Substitutions in a minibinder against a Sphingomonas DUF3617 protein

The target was a DUF3617 domain-containing protein from Sphingomonas.

Target sequence: MMMRRLALWVSLLLLSACDRGAEVSVENATPEEVAAEMKKSGVAQDLRKPGQWSTSMAVAQIEAPGMPPEALNQMRAMMGNGQTTERCVTAEELKQVDSFIGQNNANCRFEHYRVSGGKIDGKAKCTQGAVNQTMTMNGSFTENSSDMTIRSETAGGPPGQNMTVTMNIKSKRLGECKPDNAAQR

Starting binder sequence: NKIEEFHELIVSFANVLYSILQLAVSLGLSPMSAKEAKKIIPKIEKDLLKEFEKNYKKELEEEKKKN

All structures and effects described here were predicted, and none came from a binding experiment.

Step 1. Once L23R, A34E and E51D were in the starting sequence, predicted affinity was essentially unchanged. Arg23, in the binder's first helix, lay against the target's Phe110, Met135 and Met137 as leucine had, perhaps using its long aliphatic stem. In the second helix, position 34 still had no stable partner, and the shorter Asp51 drew back from the target's Gln74. The starting design was retained.

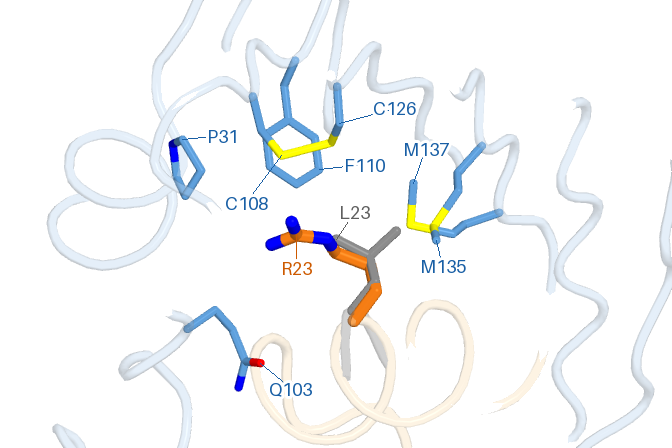
L23R beside target Phe110, Met135 and Met137, with the old side chain gray, the new one orange and target residues blue. Throughout, dashed lines are the polar contacts of just the one model drawn; the text goes by what most predictions agree on, which may be fewer bonds.

Step 2. Swapping in L9R and A24L gave a binder predicted to bind much like the starting design. Arg9 kept leucine's contact with the target's Met67, left Pro68 and formed hydrogen bonds to the backbone of target Gly66 and Gly160. Leu24 reached the target's Ile150, which alanine had only grazed. These gains may have been offset as binder Lys2 lost its salt bridge to target Glu70 and binder Ile20 left target Val165. Neither substitution was kept.

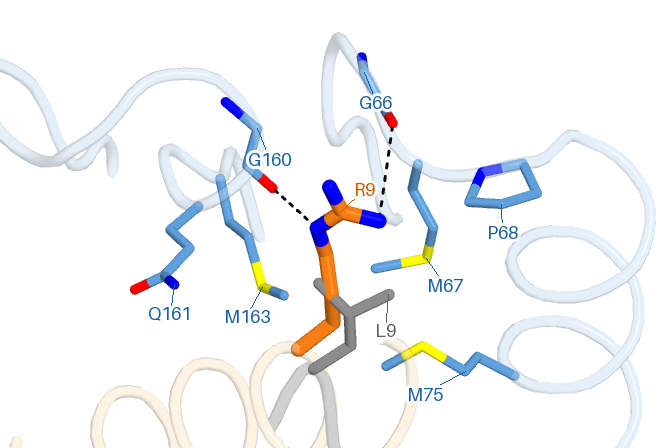
L9R near target Gly66, Met67, Pro68 and Gly160.

Step 3. S33V with E51R left the binder weaker in the prediction. Position 33, in the loop between the binder's helices, was marginal to the interface with either side chain, and position 51 traded the target's Gln74 for Met78. Binder Pro31 also lost its packing against target Trp53 and Ser171, so a displaced loop may have been the cost. The pair was dropped.

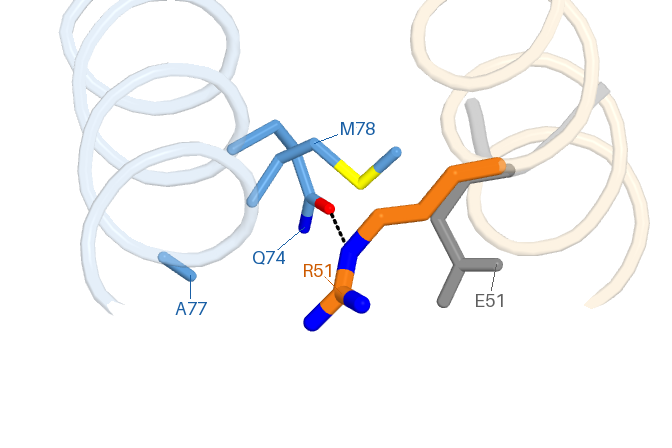
E51R near target Gln74, Ala77 and Met78.

Step 4. The outcome of P31D and I44T was a predicted loss of binding. Asp31 preserved proline's contact with the target's Trp53 and its backbone hydrogen bond to Arg87, and exchanged Ser171 for a hydrogen bond to Thr55. Thr44 met the target's Met79, where isoleucine had made little target contact. Replacing a rigid, nonpolar ring with a charge beside tryptophan was plausibly unfavorable, though Thr44 could have contributed. Both were discarded.

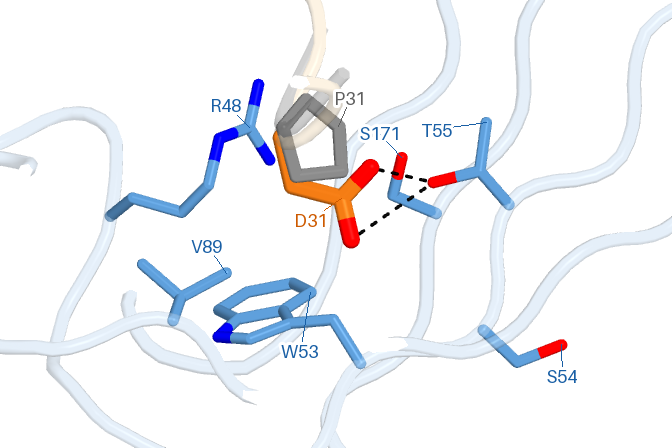
P31D among target Arg48, Trp53, Thr55 and Ser171.

Step 5. For S30H, S33I and D47E, computed binding held steady. His30 gave up serine's backbone hydrogen bond to the target's Arg48, bonded to Ser146 and Ser171 instead, and rested against Met148 and Ile169. Ile33 reached target Thr55, while Glu47 stayed on target Met78. Binder Pro31 lost its hold on target Trp53, Arg87 and Ser171, suggesting that the loop had exchanged one attachment for a comparable one. The starting design remained the best design so far.

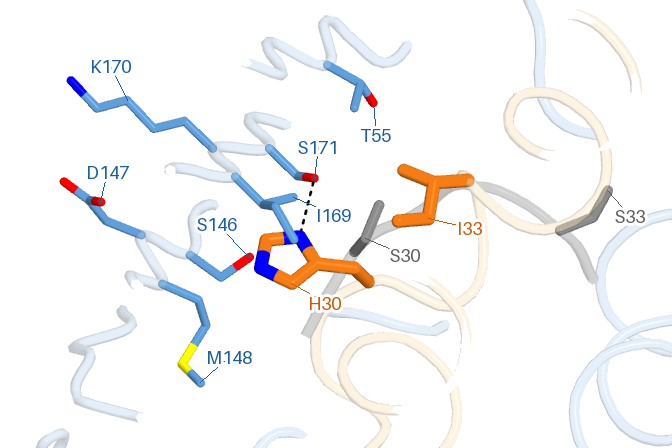
S30H and S33I near target Thr55, Ser146, Met148, Ile169 and Ser171.

Step 6. With S12F, V16I and N55L in place, predicted affinity was higher. Ser12 had touched the target's Gln161, whereas Phe12 spread across Thr154, Gly157, Pro158 and Met163. Ile16 kept valine's contact with target Val165 and extended to Thr154 and Met163. Leu55 lay against target Glu70, where asparagine had only brushed Gln74. Fuller nonpolar coverage around Met163 was a likely benefit, although this step could not apportion the credit. All three were carried forward in the new best design so far.

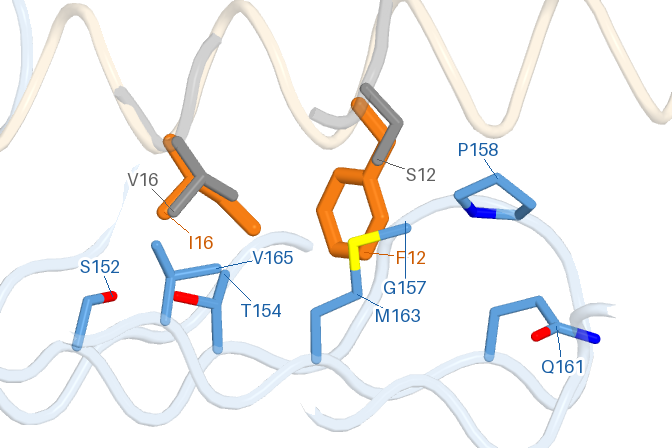
S12F and V16I beside target Thr154, Pro158, Met163 and Val165.

Step 7. Introducing L9I, I16A and L23Y produced a weaker predicted binder than the step 6 design. Ile9 kept the target's Met67 and gained Met75, but left Pro158, Gln161 and Met163. Ala16 was too short to maintain isoleucine's packing on target Thr154, Met163 and Val165. Tyr23 added target Ala124 to leucine's partners. Thinner coverage near Met163, the bulk of the tyrosine, or both could have explained the decline. None was kept.

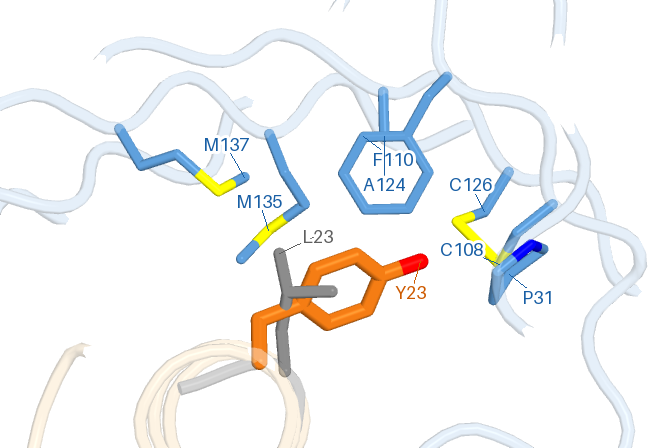
L23Y beside target Phe110, Ala124, Met135 and Met137.

Step 8. F12S and Q22K left an equally good binder, as modelled. Restoring serine removed the ring's packing on the target's Thr154, Gly157, Pro158 and Met163, and Lys22 largely lost glutamine's contact with target Asn104. Binder Glu8 gained a hydrogen bond to target Gln161, which may have compensated. Phe12 thus appeared dispensable, pointing toward Ile16 or Leu55 as sources of the step 6 gain without proving it. The step 6 design stood.

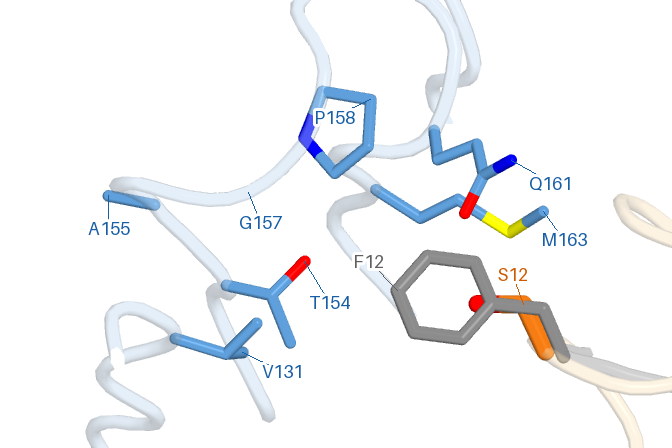
F12S near target Thr154, Pro158, Gln161 and Met163.

Step 9. The outcome of F6Y, M32R and I44S was a large loss of predicted binding. Met32 had packed against the target's Met57, but Arg32 sat close to the target's Arg87, bringing like charges together, and binder Pro31 lost its backbone hydrogen bond to that arginine. Ser44 gave up isoleucine's contact with target Met79. Tyr6 kept target Pro68 and added Glu70 and Ala71. Repulsion and lost methionine packing were the likeliest causes, and the set was rejected.

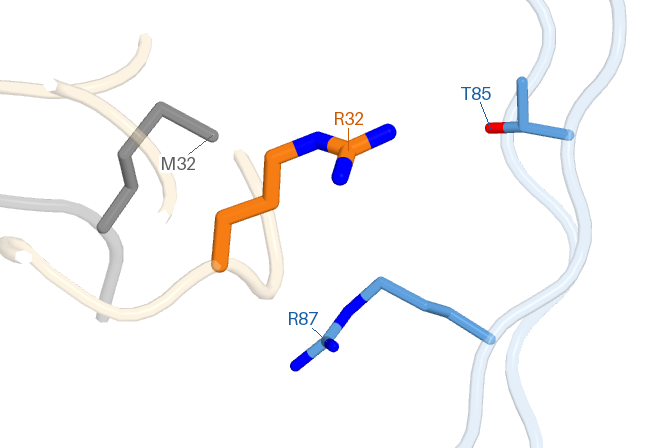
M32R near target Thr85 and Arg87, with the old binder laid onto the new pose.

Step 10. In the case of E8S and F12P, predicted binding held. Ser8 made a backbone hydrogen bond to the target's Gln161, where glutamate had only skimmed Pro158. Pro12 also touched Gln161, abandoning phenylalanine's broader footprint, and binder Leu9 left target Gln161 and Met163. Proline usually strains a helix, and the contacts did not explain why it was tolerated, but position 12 again looked permissive. Neither substitution was adopted.

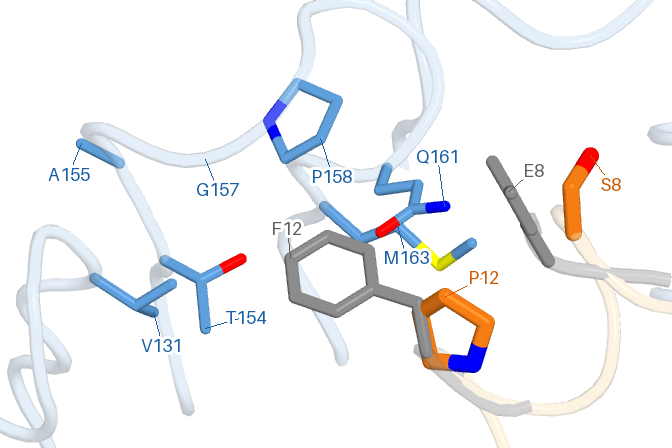
F12P and E8S near target Pro158, Gln161 and Met163.

Step 11. Once L23Y, S30P and A34F were introduced, computed affinity fell. Tyr23 added the target's Ala124 and Ile150 to leucine's contacts. Pro30 and Phe34, replacing residues at the fringe of the interface, reached target Trp53 and Phe100 respectively. However, hydrogen bonds disappeared between binder Pro31 and target Arg87 and between binder Lys38 and target Gln103. The added bulk or the stiffer loop may have shifted the fit. The step 6 design was retained.

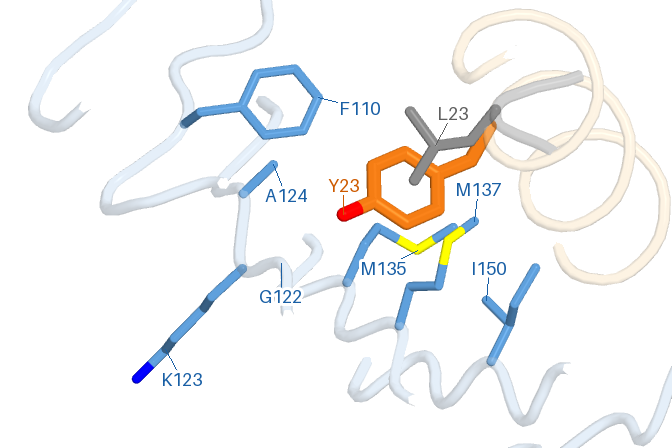
L23Y among target Phe110, Ala124, Met135, Met137 and Ile150.

Step 12. Swapping in I16R and P31I made the binder weaker in the prediction. Arg16 formed a hydrogen bond to the target's Gln133 and stayed on Thr154, but lost Met163 and Val165, a nonpolar surface that probably suited isoleucine better. Ile31 kept target Trp53 and the backbone bond to Arg87, trading Ser171 for Arg48 and Val89. As in step 4, losing proline's rigidity may also have mattered. Both were dropped.

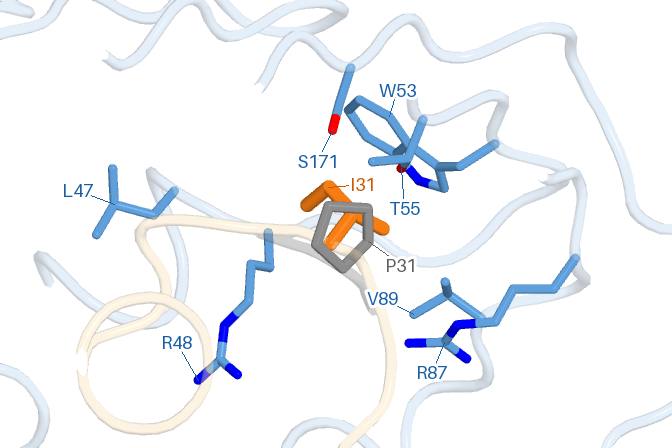
P31I among target Arg48, Trp53, Arg87 and Val89.

Step 13. F13V, L23Y and K38F left the binder with weaker predicted binding. Val13 still touched the target's Met75, Met79 and Met163 but fell short of Ile62 and Val165, which phenylalanine had reached. Tyr23 added target Ala124 and Cys126, and Phe38 exchanged lysine's hydrogen bond to target Gln103 for packing on Phe100. An underfilled site at position 13 was one plausible cause. Tyr23 had also now appeared repeatedly in weaker designs, though never alone. Nothing was carried forward.

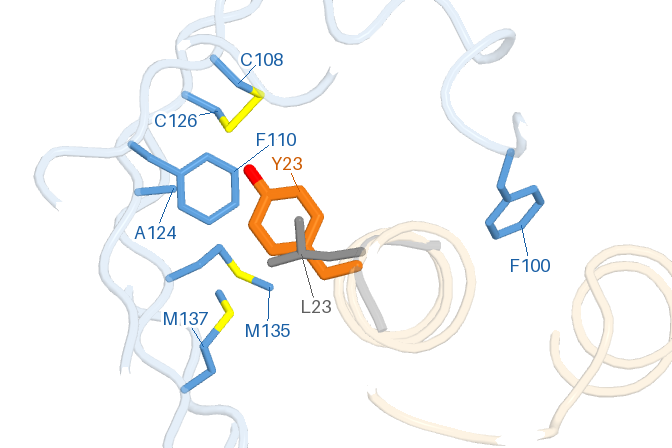
L23Y near target Phe110, Ala124, Cys126, Met135 and Met137.

Step 14. The outcome of L17I and I20R was a steep predicted loss of binding. Ile17 only grazed the target's Met167, against which leucine had packed. Ile20 had sat on target Ile150, Ser152, Val165 and Met167, whereas Arg20 lost Val165, reached Met135 and formed a hydrogen bond to Ser152. That bond was probably poor repayment for placing a charge on these largely hydrophobic strands, and looser packing at position 17 may have compounded it. The pair was rejected.

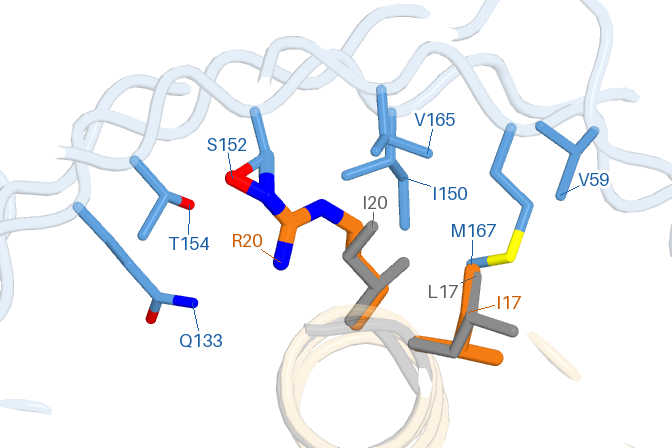
I20R and L17I beside target Ile150, Ser152, Val165 and Met167.

Step 15. With F12M, S30K and I44L, modelled binding worsened. Met12 touched the target's Gln161 and Met163, covering less than phenylalanine had. Lys30 made a backbone hydrogen bond to target Arg48, and Leu44 stayed on target Met79. Since position 12 had tolerated more drastic changes, likelier explanations were binder Pro31 coming away from target Trp53 and Arg87, or binder Ile16 leaving target Thr154. The step 6 design remained the best design so far.

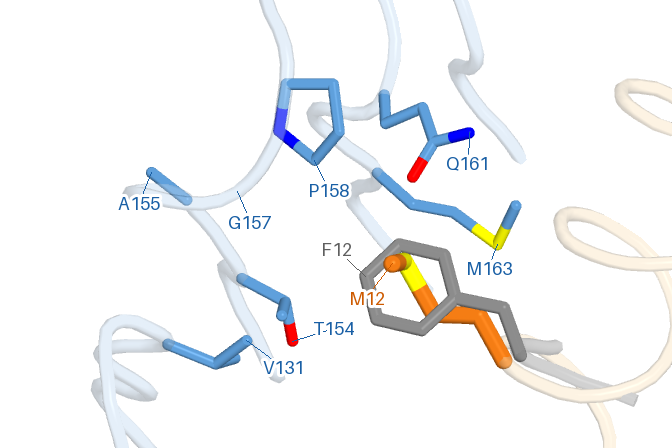
F12M near target Thr154, Pro158, Gln161 and Met163.

Step 16. Once L23M and A34I were in the sequence, predicted affinity rose. Met23 had the same target partners as leucine, Phe110, Met135 and Met137, and Ile34 had no lasting target contact. Binder Ser26 gained a backbone hydrogen bond with target Gly102 and packed on Asn104, while binder Lys38 lost its bond to target Gln103. Flexible methionine may have let the helix settle more snugly, but the contacts did not single out either substitution. Both were kept in the new best design so far.

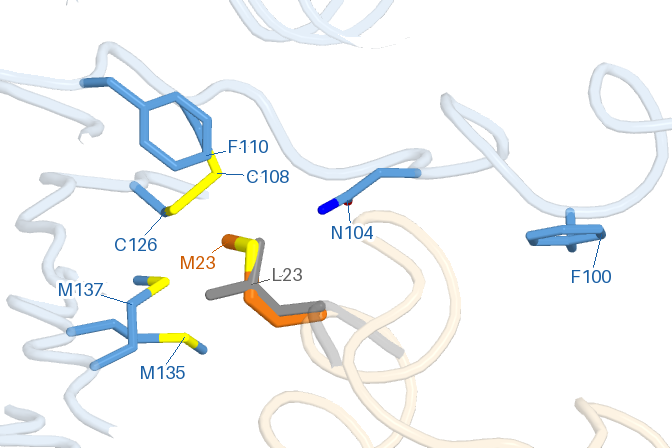
L23M beside target Asn104, Phe110, Met135 and Met137.

Step 17. Swapping in F6I, F13L and L49K gave a binder predicted to match the step 16 design. Ile6 largely lost phenylalanine's packing on the target's Pro68 and Ala71, and position 49 remained without a stable partner. Leu13 left target Ile62 and Met79 but held Met75, Met163 and, unlike valine in step 13, Val165. An aromatic ring therefore seemed unnecessary at positions 6 and 13. The substitutions were not adopted.

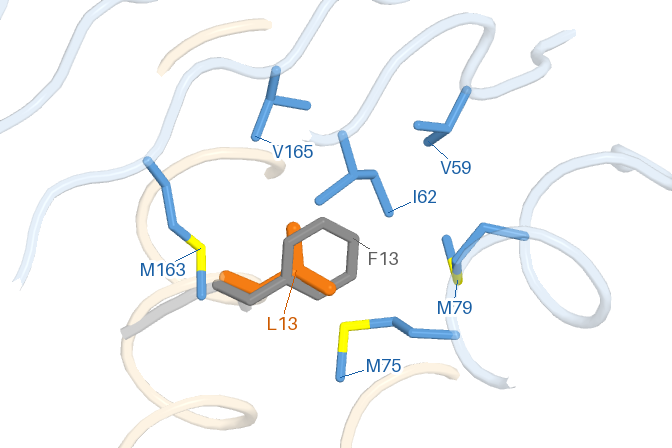
F13L among target Ile62, Met75, Met79, Met163 and Val165.

The best design overall came from step 16 and carried S12F, V16I, L23M, A34I and N55L. Its predicted binding was far stronger than that of the starting design, and its interface was modelled with confidence.

Final binder sequence: NKIEEFHELIVFFANILYSILQMAVSLGLSPMSIKEAKKIIPKIEKDLLKEFEKLYKKELEEEKKKN

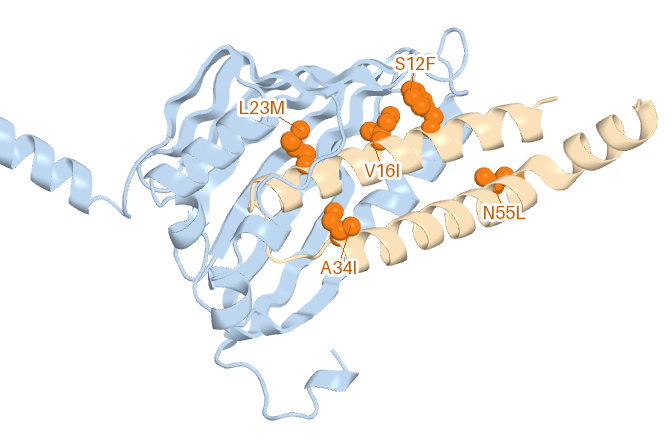
The whole final complex, with the target pale blue, the binder pale orange and side chains that differ from the start shown as orange spheres.

The predictions favored a hydrophobic face on the binder's first helix, matched to the target's methionine-rich surface. This meant phenylalanine or leucine at position 13 against target Met75, Met163 and Val165, isoleucine at 16 against Met163 and Val165, and Leu17 and Ile20 over the strands bearing Ile150 and Met167. Position 23, facing target Phe110, Met135 and Met137, did best in a design with methionine, and also accepted leucine or arginine. In the binder's loop, the favored arrangement placed Pro31 on target Trp53 with a backbone bond to Arg87, and Met32 on target Met57. The second helix covered target Met75, Met78 and Met79 with its nonpolar Ile44 and Leu48. Binder positions 6 and 12 were more forgiving.

The predictions argued most strongly against arginine at binder position 20, amid hydrophobic residues, or at 32, beside the target's Arg87. They also disfavored alanine or arginine at 16, valine at 13, tyrosine at 23, and replacing Pro31 or Ile44. Because substitutions were always made in groups, each of these preferences remained an inference.